Side-chain changes in a minibinder for an archaeal zinc-ribbon protein

The target is a zinc-ribbon domain-containing protein from a Candidatus Bathyarchaeota archaeon.

Target sequence: MSEKGSYISYQAIIGKQVVDMKGALIGEVGDLAFDFKKPEIILRVKTKTREEVEIPSSDVLSVEDLILLKKEVKLPRVEAEMAPPSTIQLRPPEARVPEPVPTIICPNCGARAPSRAKYCPKCGNKLK

Starting binder sequence: GYLIIIIDGKKYAMIDTENVSDEEFDGFINRILEADDAEEAWEVLKEFIEKMAEISPEGKKLLPIMYEMSPEDEQQFAQNMTSAFSWLINN

Predicted starting complex, target first:
Amino acid sequence: MSEKGSYISYQAIIGKQVVDMKGALIGEVGDLAFDFKKPEIILRVKTKTREEVEIPSSDVLSVEDLILLKKEVKLPRVEAEMAPPSTIQLRPPEARVPEPVPTIICPNCGARAPSRAKYCPKCGNKLK
Amino acid sequence: GYLIIIIDGKKYAMIDTENVSDEEFDGFINRILEADDAEEAWEVLKEFIEKMAEISPEGKKLLPIMYEMSPEDEQQFAQNMTSAFSWLINN
């Protein structure tokens, strides 16, 4: 049965899940690329958000049921469900947050805290 | 999925698995790796791209680029291709 899989690894690579050195799931190999200037294959990995991350074959540690990488891959922030608030501004404007979150004022430092918070996020004062 | 060729930072979608059978692609890879030298490997690549140009706008864009390459570039690129595809066989 190895006859079909022993011709090339291309078909064995396409569709495999890719995991970085820290165990983070990067995505699934959708395509391969070859740059004439480089002696390596480039894996084009599709993330859950359909973005593509290019990973050179030199970064691959092993290919088994999964493709394991030698290093950590820093994904573009994948805030799929939470529209990218982490890339919007340096300071999150809680006063302008579209999510209506009831807040209370911390009696110790005066900072705004969610009404459900047990501790003030700024000073750590117990609120409940 | 497909194989994308990158030349000077420009990407060309060369192989679309909807238009190329698995056997055809396997044959291409094997011929590259069985080539005795860079010149033979380059001729195999040109032959495959000529085939793709009949069914793909990306292949048609690649042909003139390949025909205009210097022999030195062809040799370098063929050696790089052989090394890259060897990784595929070993995994």

Nothing here rests on measurement; all structures and outcomes are predictions.

The first variant, G1S, changes the binder's terminal glycine, which grazes target Y10, G30 and D31. With this mutation, the binder ends up with weaker predicted binding than the starting design, which remains the template. Serine only brushes target Y10 and Q11, while binder Y2 loses its backbone pairing with target L32, suggesting a disturbed first strand.

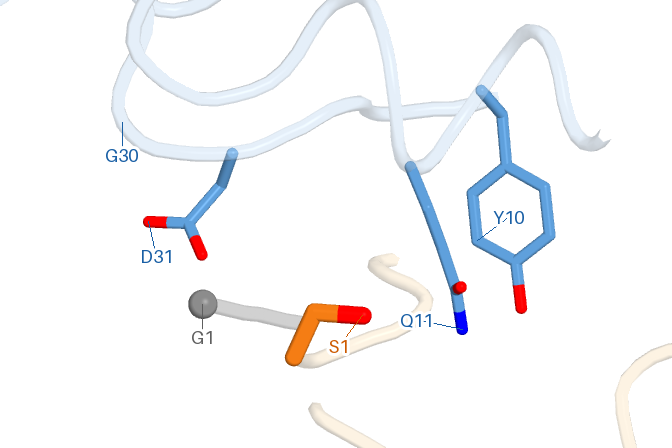
G1S near target Y10, Q11, G30 and D31, with the old side chain gray, the new one orange and target residues blue. Throughout, dashed lines are the polar contacts of just the one model drawn; a bond that most other predictions lack is treated as absent in the text.

I89K replaces an isoleucine in the binder's fourth helix that lightly touches target Y7 and S9. This variant's computed affinity sinks below the template's. Lysine finds no steady partner, the binder shifts, and its Y2 loses hydrogen bonds to target D31 and L32. A charge may suit this marginal site less than a hydrophobic group.

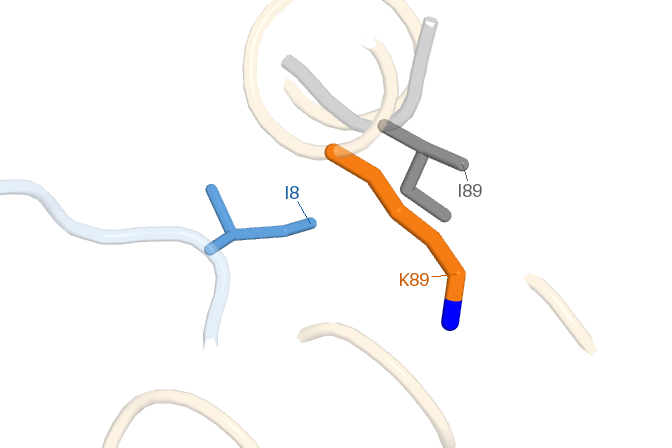
I89K near target I8, with the old binder superimposed on the new pose.

D8P + F77Y alters a loop aspartate that skims target K37 and a fourth-helix phenylalanine resting against target F36 and K37. Following these mutations, the modelled complex is less stable. Proline contacts both target residues and tyrosine keeps only F36, while binder Y2 again loses its backbone pairing. Either mutation could be responsible.

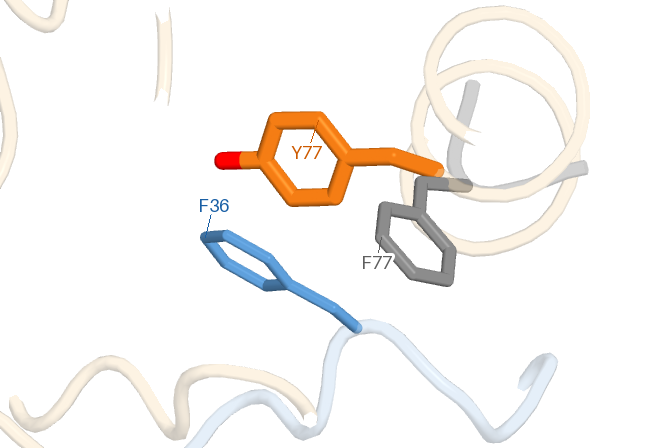
F77Y beside target F36, with the old binder superimposed on the new pose.

L45Y + N80Q changes a second-helix leucine touching target F36 and a fourth-helix asparagine that lies against target F34, K38 and P39 and hydrogen-bonds to the F36 backbone. The pair pushes predicted binding sharply downward. No reliable arrangement of the complex emerges; crowding around target F36 by either larger residue is one possible cause.

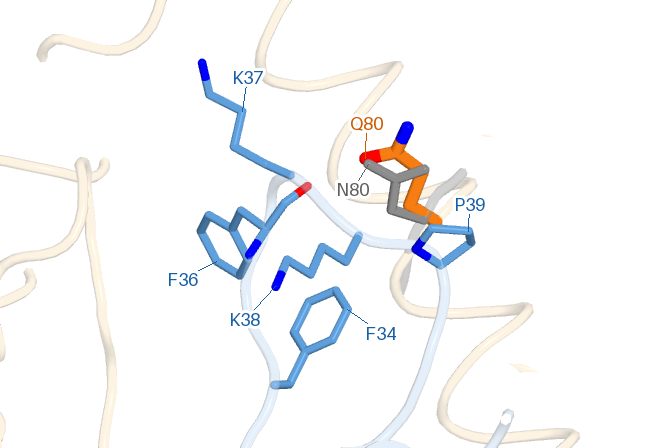
N80Q with target F34, F36, K37, K38 and P39, the variant superimposed on the earlier pose.

K11Q removes a charge from the binder's second strand, where lysine forms a salt bridge with target E54 but also lies near the positive target R44. The binder ends up binding worse in the prediction, and its placement becomes uncertain. The attraction to E54 may have outweighed the repulsion.

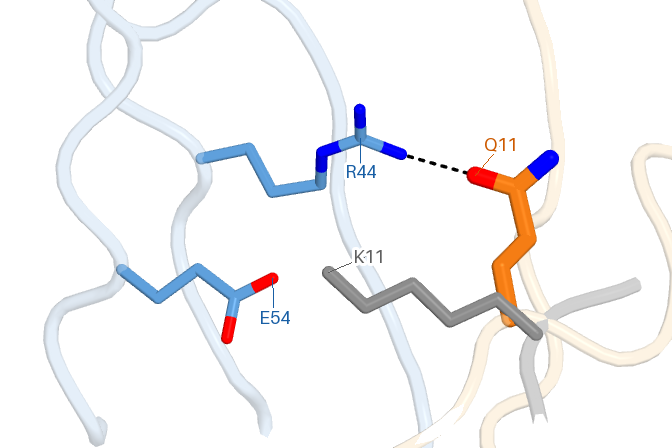
K11Q near target R44 and E54.

G1N + N80Y replaces the lightly engaged terminal glycine and the asparagine bonded to the target F36 backbone. The variant's expected affinity falls far below the template's, with no dependable binding geometry. Both variants that replace binder N80 fare badly, suggesting a need for its short amide, although neither changes it alone.

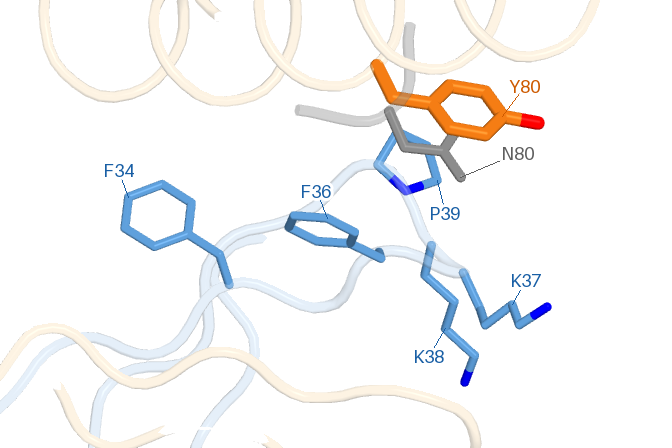
N80Y with target F34, F36, K37, K38 and P39.

G1S + I4Y combines the terminal serine with a change in the first strand, where isoleucine touches target A33 and R44 and pairs with the backbone of target L32 and F34. Following these mutations, the predicted complex is more stable, and the variant becomes the template. Tyrosine retains those contacts and adds target D31, while serine hydrogen-bonds to the target G30 backbone. Since G1S alone was unfavorable, the gain points to tyrosine, whose broad ring probably covers more of the target strand.

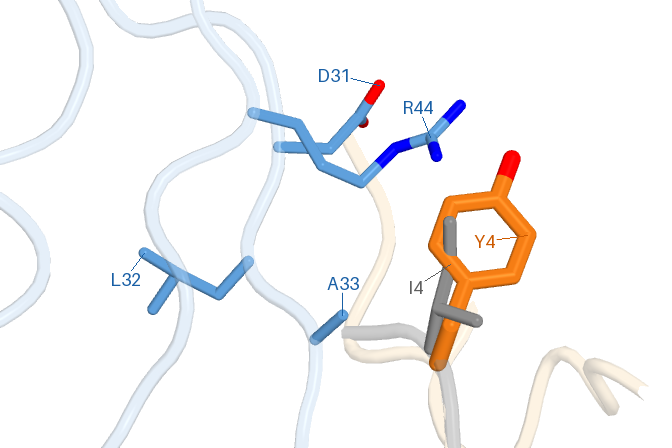
I4Y against target D31, L32, A33 and R44.

A38G removes a methyl group from the binder's second helix, at a position with no lasting target contact. It moves predicted binding downward. Glycine makes no contact either, and its flexibility may destabilize the helix.

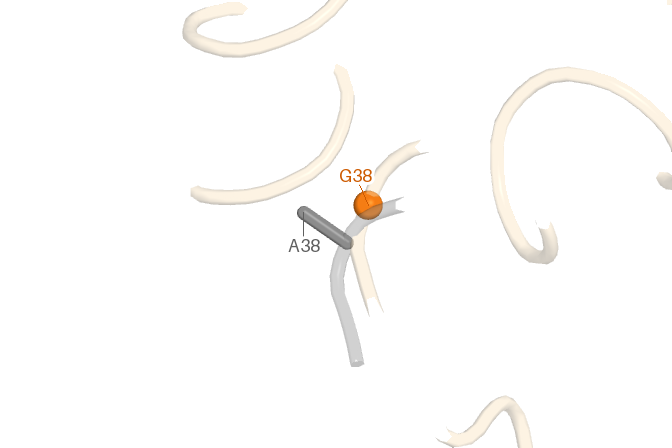
A38G, with no target residue close enough to show.

I6L + I7T changes neighboring first-strand isoleucines. Binder I6 pairs with the target F34 backbone and touches F34 and D35, while binder I7 lies against target F36. The binder ends up with poorer computed binding. Leucine adds target A33 and threonine still reaches F36, but binder D73 and Q76 lose contact with target F36 and K37, respectively. Weaker strand preference at position 6 or added polarity at 7 could contribute.

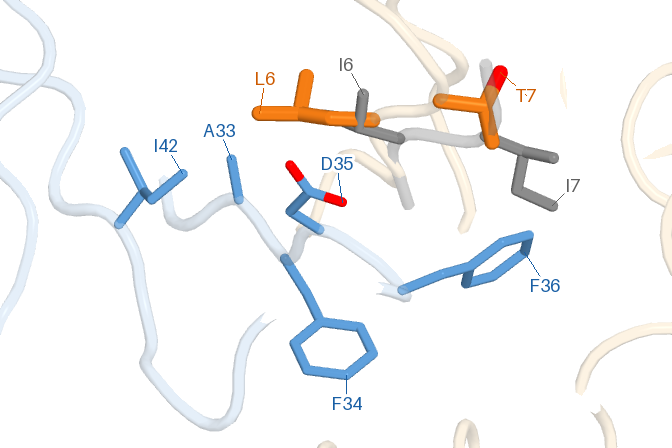
I6L + I7T with target A33, F34, D35, F36 and I42.

A84V enlarges a fourth-helix alanine nestled against target F34, E40 and I41. The variant's predicted affinity drops below the template's. Valine keeps the same neighbors, but contacts elsewhere loosen, including that of binder Y4 with target R44. The site may have little spare room, and valine is also less suited to a helix.

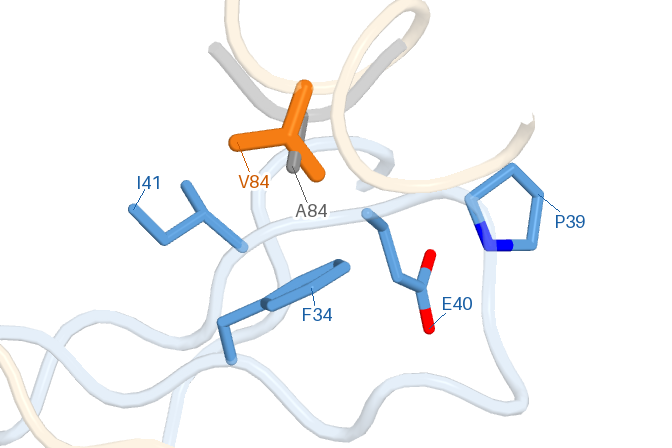
A84V among target F34, P39, E40 and I41.

N91Q lengthens the binder's last residue, which touches target V63. Following this mutation, the modelled complex is more stable, and Q91 joins the template. Glutamine keeps V63 and also reaches target I13, so its extra methylene plausibly improves coverage of this hydrophobic patch.

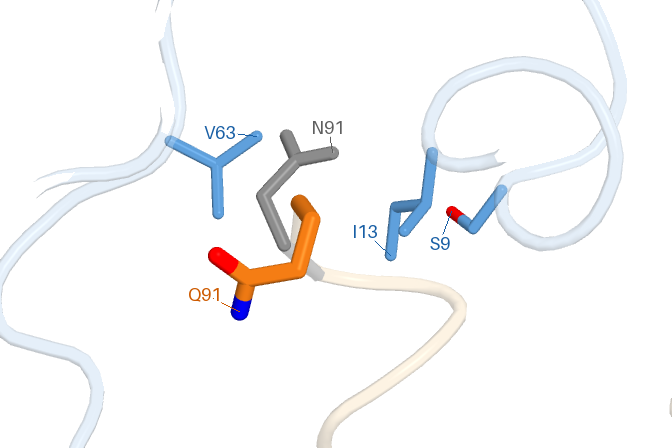
N91Q near target S9, I13 and V63.

I6R + F77W changes the strand isoleucine, now touching target A33, F34 and D35 and backbone-paired with F34 and F36, and the phenylalanine lying against target F34 and F36. Together they drive predicted binding far downward. Arginine forms a salt bridge with target E54 but approaches target R44, and binder K11 loses its own bridge to E54. Tryptophan retains only F36. Competing charges or excess bulk could explain the loss.

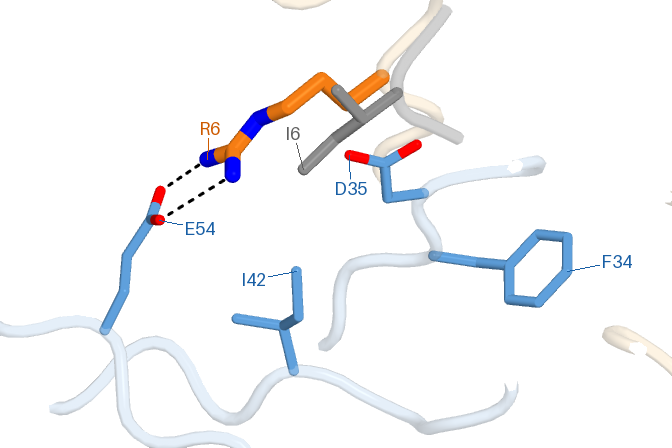
I6R with target F34, D35, I42 and E54, the old binder superimposed on the new pose.

M81F replaces a fourth-helix methionine that contacts target F34. The binder is predicted to bind about as well as before, and the template keeps methionine. Phenylalanine meets the same partner, suggesting that either hydrophobic side chain serves.

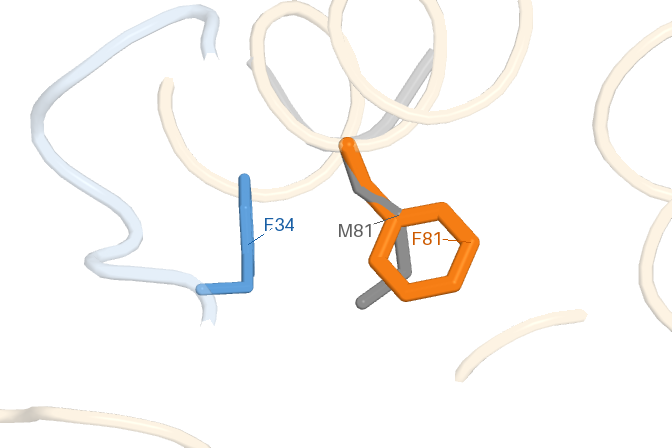
M81F beside target F34.

S1G + D26E reverts the terminal serine, now against target I14, and lengthens a first-helix aspartate touching target I8. The variant's computed affinity slips below the template's. Glycine only grazes target D31, and glutamate stays on I8. Losing the serine contact may matter, but the two effects cannot be separated.

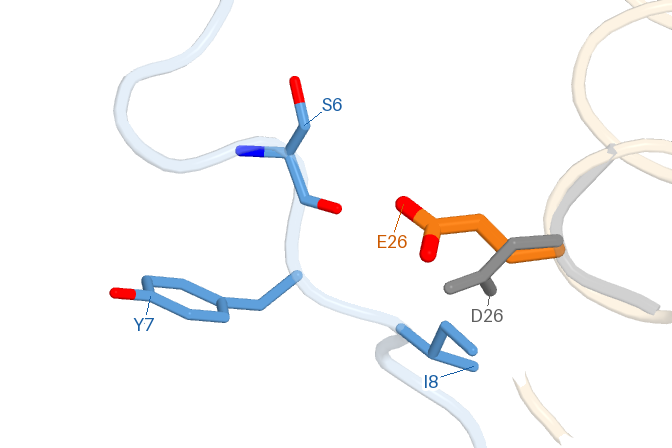
D26E near target S6, Y7 and I8, with the old binder superimposed on the new pose.

I6L, this time alone, replaces the isoleucine spanning target A33 to F36. Following the mutation, the predicted complex is less stable. Leucine loses its packing against target F34 and its backbone pairing with F36. Isoleucine's branch near the backbone favors an extended strand, which may explain why every variant replacing it fares worse.

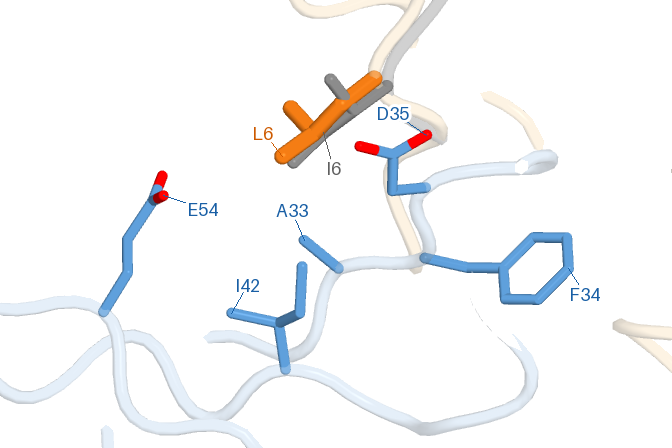
I6L with target A33, F34, D35, I42 and E54, the old binder superimposed on the new pose.

L3F + D36K changes a first-strand leucine touching target L32 and A33 and a loop aspartate without a steady target partner. The pair pushes predicted binding upward and is carried into the template. Phenylalanine contacts target L32, F34 and I41, while lysine remains unengaged. Fuller packing of this hydrophobic cluster is a plausible reason, though the charge reversal may also contribute.

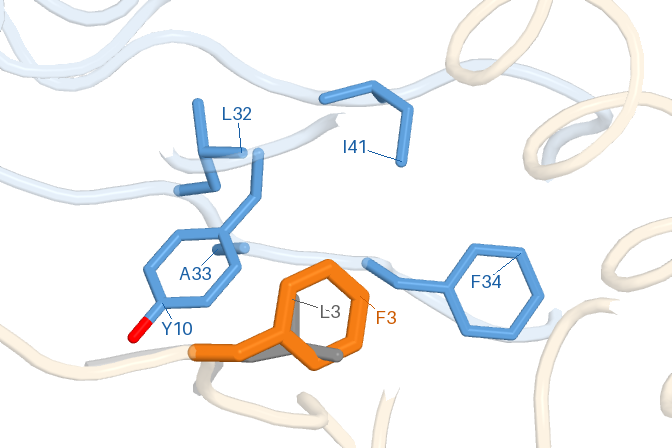
L3F among target Y10, L32, A33, F34 and I41.

D37S neutralizes a binder loop residue that makes no stable target contact. The binder ends up with about the same expected binding, and the template stays unchanged. Serine is equally uninvolved, consistent with a position outside the interface.

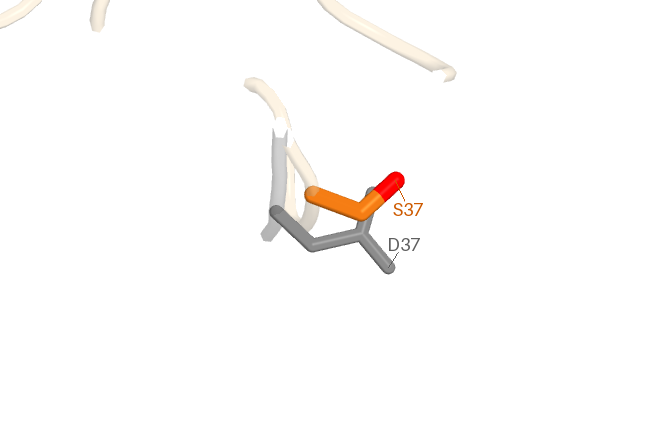
D37S, with no target residue close enough to show.

The best design carries G1S + L3F + I4Y + D36K + N91Q. Its interface is modelled with confidence, and its predicted binding is far better than that of the starting design.

Final binder sequence: SYFYIIIDGKKYAMIDTENVSDEEFDGFINRILEAKDAEEAWEVLKEFIEKMAEISPEGKKLLPIMYEMSPEDEQQFAQNMTSAFSWLINQ

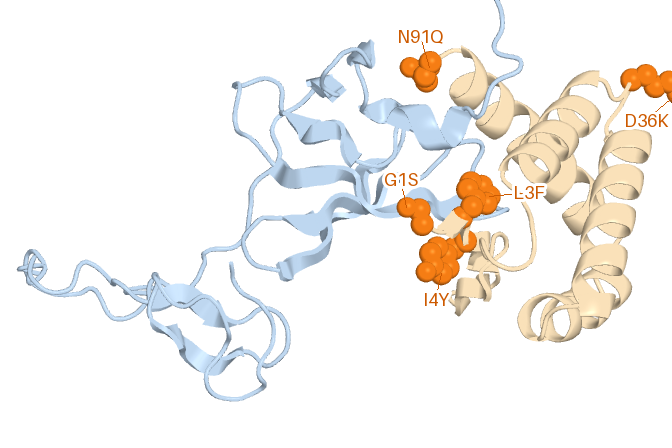
The final complex, with the target pale blue, the binder pale orange and side chains differing from the start as orange spheres.

The predictions favor a binder whose first strand pairs, through positions 2, 4 and 6, with the backbone of target L32, F34 and F36. That strand does best with tyrosine at 4 over target D31 and A33, isoleucine at 6, and probably phenylalanine at 3 against target L32, F34 and I41. Lysine is preferred to glutamine at binder position 11, although its salt bridge is absent from the final model.

In the binder's fourth helix, the favored residues are phenylalanine at 77 against target F34 and F36, asparagine at 80 bonding to the target backbone, methionine or phenylalanine at 81, and a small alanine at 84. Binder W87, never varied, covers target I13, I41, S57 and V60, and glutamine at 91 extends the contact across target I13 and V63. The predictions discourage leucine at binder position 6, valine at 84, lysine at 89 and glycine at 38. From paired mutations only, they also caution against arginine at 6 and larger side chains at 77 and 80.